# Editing a minibinder against RimM

Let's begin with the surface our binder covered: a patch of strands and loops, edged by helix, where aromatic and aliphatic side chains lie beside a few acidic ones. It belongs to ribosome maturation factor RimM from Pajaroellobacter abortibovis.

The target sequence: MTVEQSVWVPLAQVVRPHGIKGELRLKLYCSSSDLLLHVRTALLRSSFQKKEQHVQIESARRVNEAILIKVQSIQGRTQAEFWKGAQLYVQRGDFLSLEEGEFYACDLEGARVFKRQGNALQEIGQVEEVYDYPTLDAILIRPVGENHCYEVPLIDSFVEEVDPWEKRVILSSSSWSVYS

The starting binder, 63 residues long: MNEDVEKLFELLLEAAKTARNRGRDEDSEFLFRLADRFRIEGPSPEFLFEIWQEFVEIYRKNR

The binder met this surface with its first and third helices. Its Trp52 lay against the target's Tyr133, Leu136, Pro153 and their neighbours, flanked by its own Leu11 and Phe49. Every structure and binding effect here was predicted from modelled interfaces, and nothing was measured.

## 1. D4L and V56F

Predicted affinity after D4L and V56F stood far below that of the starting design. The binder's Asp4, in helix 1, had hydrogen-bonded to the backbone of target Asp156, while Val56, in helix 3, rested against target Glu151. Leucine cannot make that bond, and phenylalanine needs more room. The variant had no reliable pose, so either explanation remained a guess.

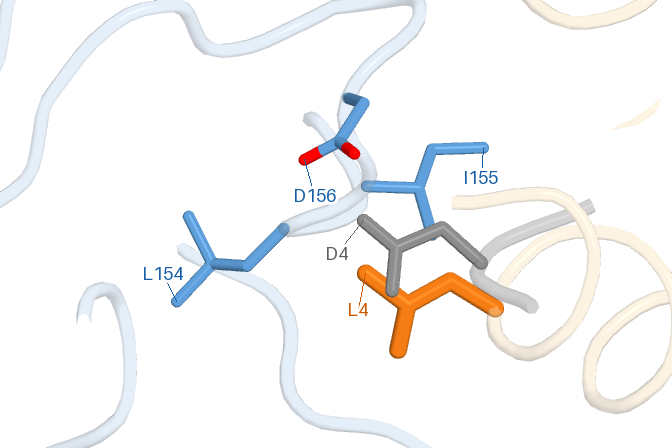
D4L near target Leu154, Ile155 and Asp156, with the old side chain gray, the new one orange and target residues blue. Each close-up shows one of several predicted models, with close polar atoms joined by dashes; the text goes by what most predictions agree on, which may be fewer bonds.

## 2. K7N and F55H

Against the target, the K7N and F55H variant was predicted to perform worse than the starting design. Asn7 kept the backbone bond to target Thr135 and added contacts there. His55 still met target Tyr133, but a smaller, more polar ring may have made a poorer partner than phenylalanine.

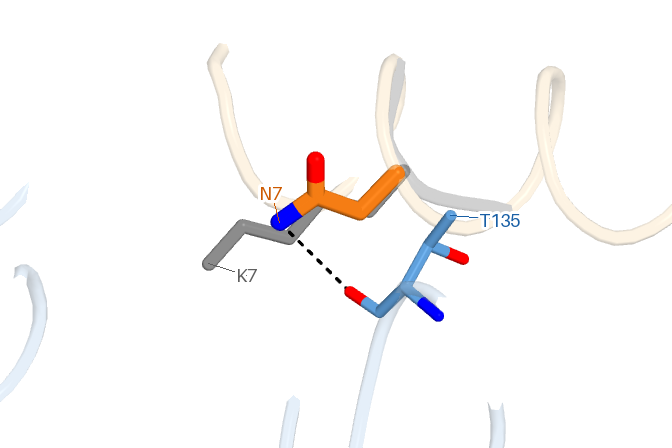
K7N beside target Thr135, with the old binder laid onto the new pose.

## 3. D4N and E10A

Let's talk about D4N and E10A, which left predicted binding about the same. Asn4 removed a negative charge near target Asp156 and bonded to its side chain instead of its backbone. Ala10 settled against target Thr135, which glutamate had only grazed. Easing the repulsion brought no net gain in this pairing, and we kept the starting design.

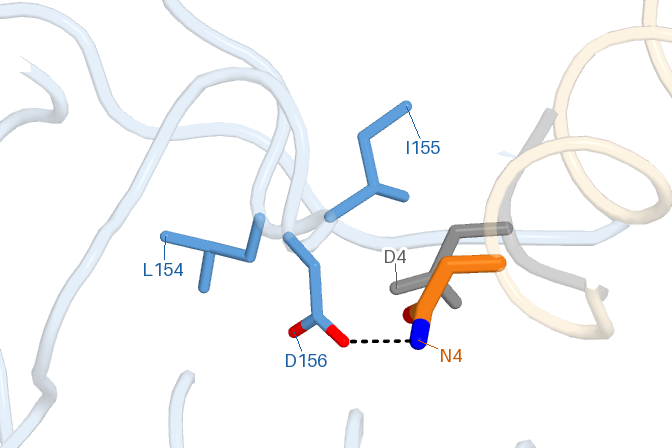
D4N near target Leu154, Ile155 and Asp156.

## 4. L11E and F49L

Modelled affinity after L11E and F49L fell far below that of the starting design. The binder's Leu11 had nestled against target Tyr133, Pro134 and Leu136, and Phe49 had reached target Phe158 and Val178. No dependable pose emerged. Putting a charge into one oily contact while shrinking another plausibly undermined the interface.

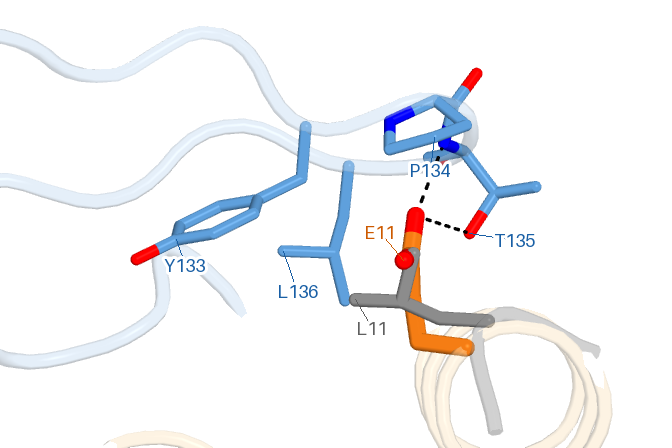
L11E beside target Tyr133, Pro134, Thr135 and Leu136.

## 5. E10D and Y59E

The E10D and Y59E variant performed better in the predictions than the starting design. Asp10, like glutamate, only brushed target Thr135. Glu59, in helix 3, kept tyrosine's contact with target Tyr133 but lost Pro134.

Now look at the binder's tail. Arg63 took over from Arg60, lying against target Tyr131 and forming the salt bridge with Glu151, and it also hydrogen-bonded to Tyr133. That rearrangement may explain the gain. Both edits were carried forward.

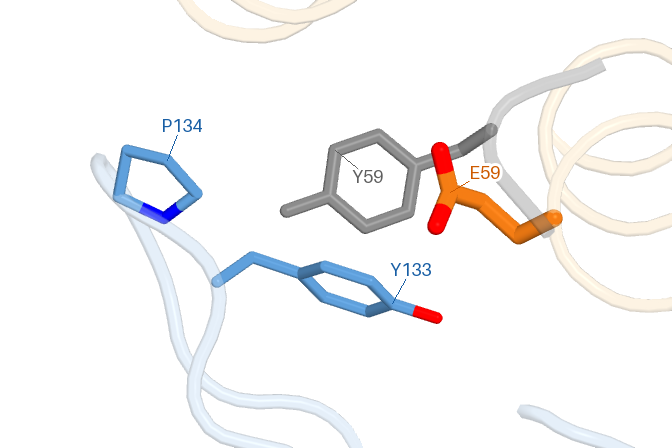
Y59E beside target Tyr133 and Pro134.

## 6. D4I and R63K

Next came D4I and R63K, which badly hurt predicted binding relative to the best design so far. Ile4 touched target Ile155 but lost Asp156. Lys63 kept its positive charge, yet lost the Glu151 salt bridge and only skimmed the target's tyrosines. Arginine's flat, bond-rich tip may matter here, though polar contacts vanished at both positions.

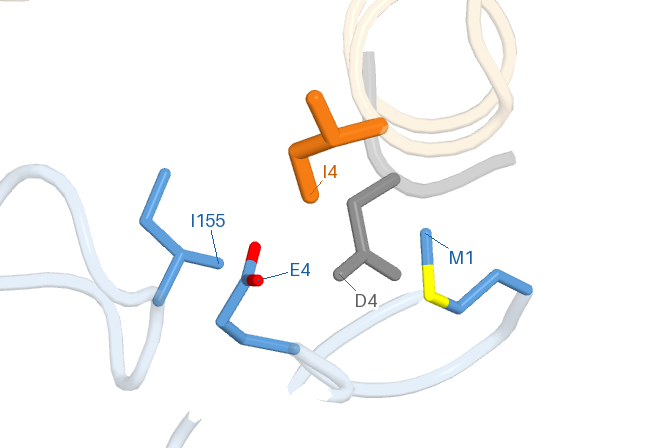
D4I with target Met1, Glu4 and Ile155, the old binder laid onto the new pose.

## 7. T18E and P45I

Predicted affinity after T18E and P45I stood above that of the best design so far. Position 18 made no lasting target contact either way. Pro45, in helix 3, had made none, but isoleucine reached target Ser157, Phe158 and Ser174, probably extending the hydrophobic interface. The binder's Asp4 also gained bonding to Ser157, and Phe49 traded Ser174 and Ser175 for Tyr179. We carried both edits forward.

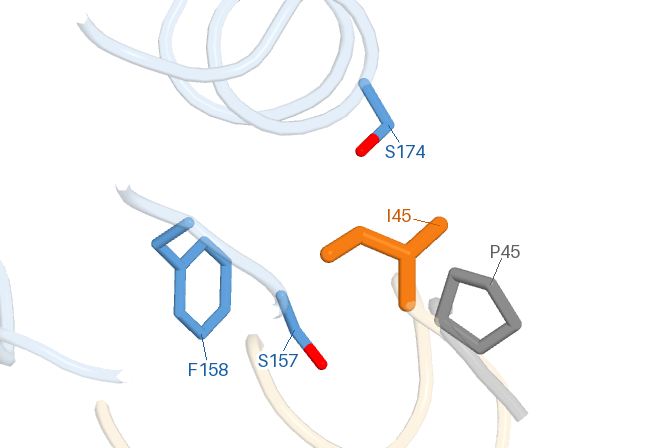
P45I beside target Ser157, Phe158 and Ser174.

## 8. E3R and K7Q

With E3R and K7Q, computed binding was on par with the best design so far. Position 3 stayed clear of the target despite the charge reversal. Gln7 kept the backbone bond to target Thr135 and added a bond to that residue's backbone, without evident benefit. Neither edit was kept.

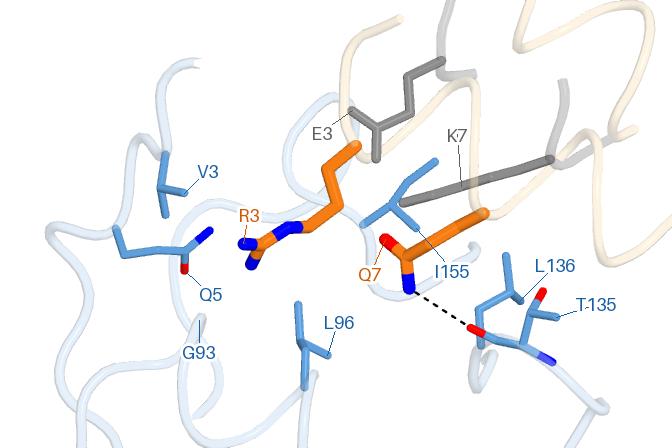
K7Q and E3R, with target residues including Thr135, Leu136 and Ile155.

## 9. D4S and F49A

Now take D4S and F49A, which sharply weakened predicted binding. Ser4 still bonded to target Asp156, but no longer to Ser157. Ala49 retained target Phe158 and Val178 while losing Tyr179. Both smaller side chains gave up contacts, so either could have been responsible.

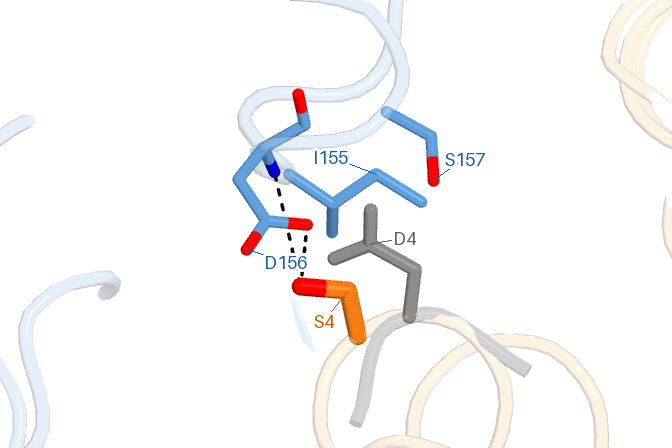
D4S near target Ile155, Asp156 and Ser157, with the old binder laid onto the new pose.

## 10. D4S and K7Q

Expected affinity after D4S and K7Q lay far below that of the best design so far. Gln7 bonded to target Thr135 and touched Ile155, while Ser4 again lost Ser157. Since K7Q had been tolerated in trial 8, suspicion fell on serine, perhaps too short to bridge the target's loop as aspartate did.

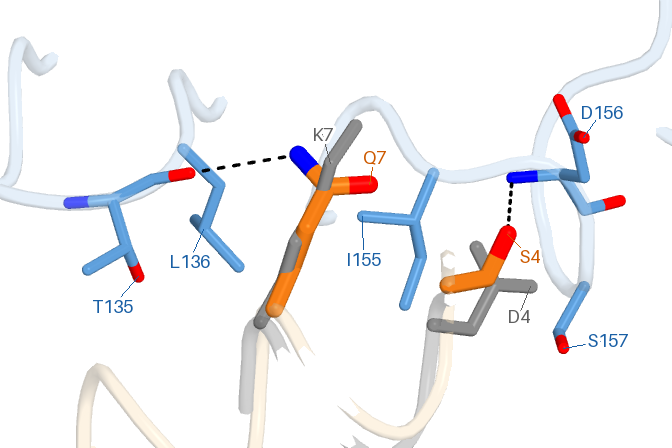
D4S and K7Q near target Thr135, Leu136, Ile155, Asp156 and Ser157.

## 11. E14V and I45M

The E14V and I45M variant was predicted to do worse than the best design so far. Val14, in helix 1, preserved the contact with target Pro134. Met45 reached target Ser175 and Val178 but left Ser157, and the binder's Phe49 lost Phe158. The longer chain may have crowded its neighbour, so reaching more residues need not mean fitting better.

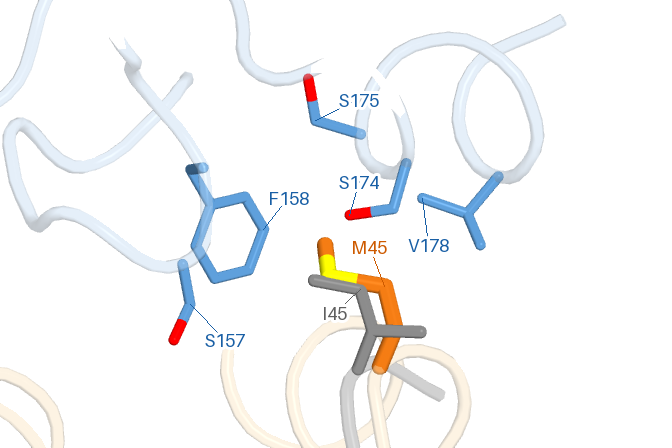
I45M among target Ser157, Phe158, Ser174, Ser175 and Val178.

## 12. D10G and E59Q

Consider D10G and E59Q, which greatly reduced predicted binding. Gly10 lost its slight touch on target Thr135, Gln59 only grazed Tyr133, and the binder's Asp4 slipped away from target Asp156. Glycine may have loosened helix 1, or neutralizing Glu59 may have unsettled the nearby Arg63. The contacts alone did not explain so large a drop.

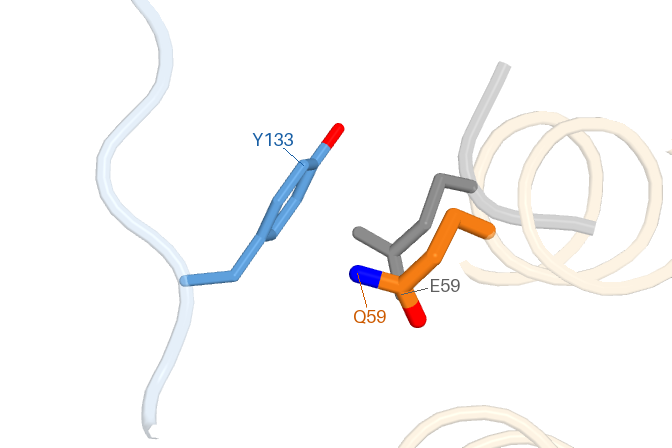
E59Q beside target Tyr133.

## 13. D4S and E14I

Modelled affinity after D4S and E14I stood below that of the best design so far. Ile14 leaned on target Pro134, as glutamate had. Ser4 bonded to the side chain of target Asp156 but lost the backbone bonds and the hold on Ser157, again the likelier cost.

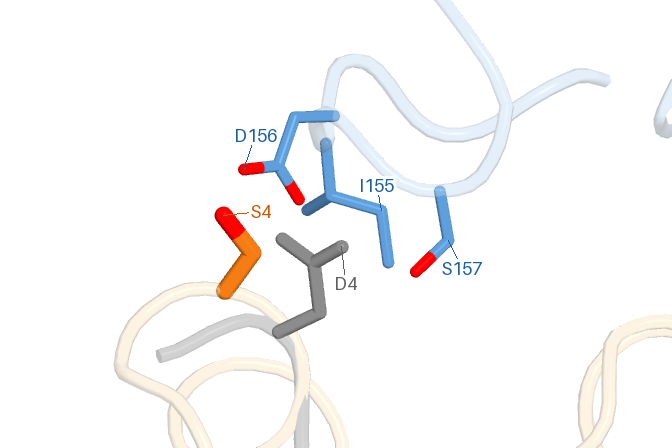
D4S near target Ile155, Asp156 and Ser157.

## 14. K7Q and I45P

Against the target, the K7Q and I45P variant fared far worse in the predictions than the best design so far. Gln7 bonded to target Thr135 as in trial 8. The restored Pro45 touched only target Ser174, giving up Ser157 and Phe158, and the binder's Phe49 lost Tyr179. This strengthened the case that isoleucine had driven the gain in trial 7.

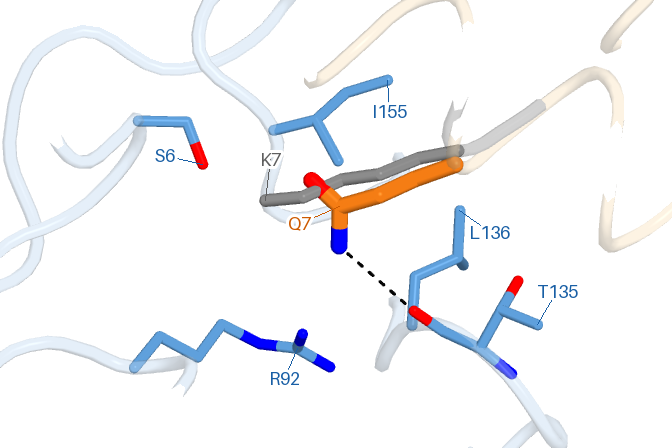
K7Q with target residues including Thr135, Leu136 and Ile155, the old binder laid onto the new pose.

## 15. D36E and F49A

Let's turn to D36E and F49A, which hurt predicted binding severely. Position 36, in helix 2, had no stable target contact before or after its conservative change. Ala49 again lost target Tyr179, and a methyl group covers little of Phe158 and Val178. The missing ring was the probable cause.

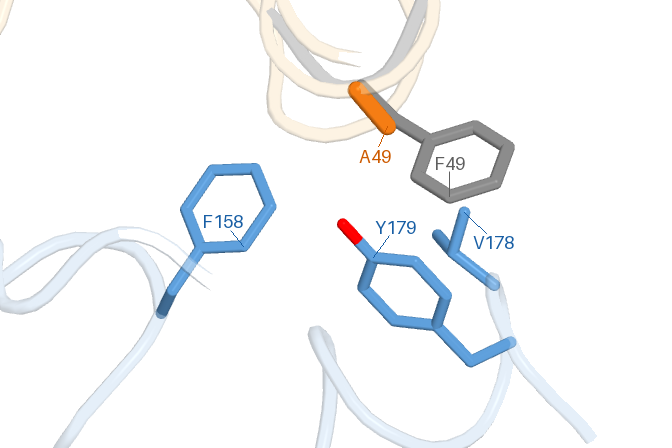
F49A beside target Phe158, Val178 and Tyr179.

## 16. L8M and R63F

Computed affinity after L8M and R63F came in below that of the best design so far. Position 8, in helix 1, exchanged a glancing contact with target Leu136 for one with Ile155. Phe63 abandoned target Tyr131, Tyr133 and Glu151, suggesting that a flat side chain alone was insufficient. The binder's Arg60 resumed the salt bridge, perhaps cushioning the loss.

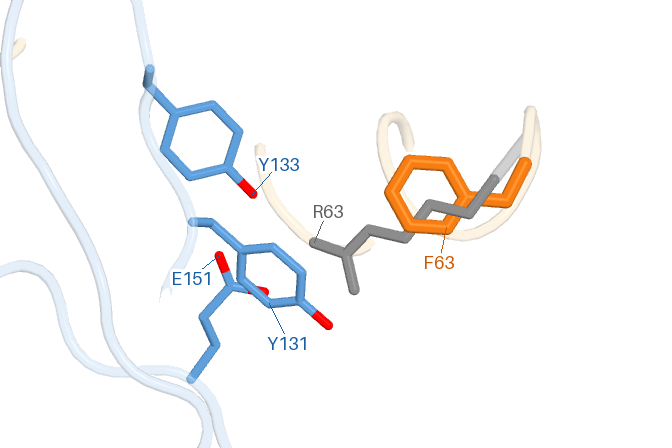
R63F near target Tyr131, Tyr133 and Glu151.

## 17. I45S and W52K

The I45S and W52K variant was predicted to perform far worse than the best design so far, and its pose was uncertain. The binder's Trp52 had spanned target Tyr133, Leu136, Ala138, Val152 and Pro153 while bonding to the backbone of Glu151. A flexible, charged lysine would suit that site poorly, and serine also removed Ile45's hydrophobic bulk.

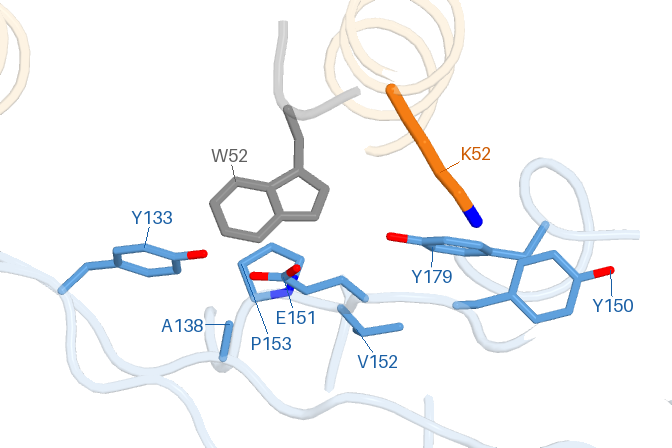
W52K among target residues including Tyr133, Ala138, Glu151 and Pro153, with the variant laid onto the earlier design's pose.

## 18. F55I and R63N

What about F55I and R63N? They lowered predicted binding relative to the best design so far. Ile55 lost target Tyr133, and the short, neutral Asn63 held none of arginine's partners. The binder's Asp4 also lost target Ser157. New contacts from its Leu8 and Trp52 apparently could not compensate.

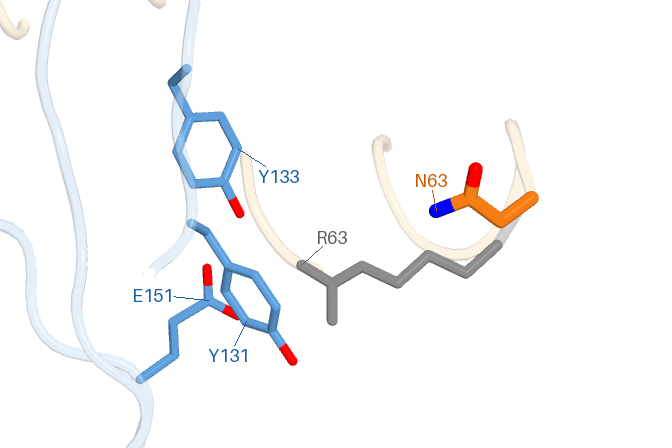
R63N near target Tyr131, Tyr133 and Glu151.

## What this target wants

The overall best design came from trial 7 and carried E10D, T18E, P45I and Y59E. Its interface was modelled with confidence, and its predicted binding was far better than the start's.

Its sequence: MNEDVEKLFDLLLEAAKEARNRGRDEDSEFLFRLADRFRIEGPSIEFLFEIWQEFVEIERKNR

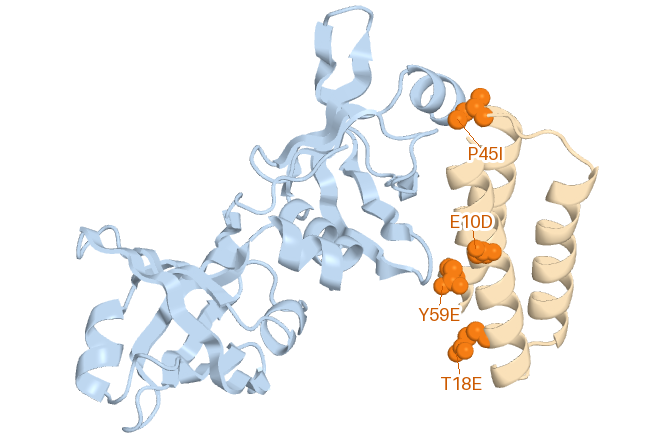
The whole final complex, with the target pale blue, the binder pale orange and side chains that differ from the start as orange spheres.

The predictions favored a hydrophobic centre: binder Trp52 against the target's strands, Leu11 by Pro134 and Leu136, and Phe55 on Tyr133. Beside it, they favored a large aromatic at binder position 49 and a branched isoleucine at 45, which joined Leu48 around target Phe158.

At the edges, they favored particular polar groups. Binder Asp4 bonded to the target's Asp156 and Ser157 despite the neighbouring like charge, and asparagine was tolerated in an earlier design. At the other end, binder Arg63, with Glu59 nearby, engaged target Tyr131, Tyr133 and Glu151.

Because edits came in pairs, the cautions are inferences. The predictions argued against charges at binder positions 11 and 52, a smaller side chain at 49, and proline, serine or methionine at 45. They also disfavored serine or hydrophobic residues at 4, and every replacement tried for Phe55 and Arg63.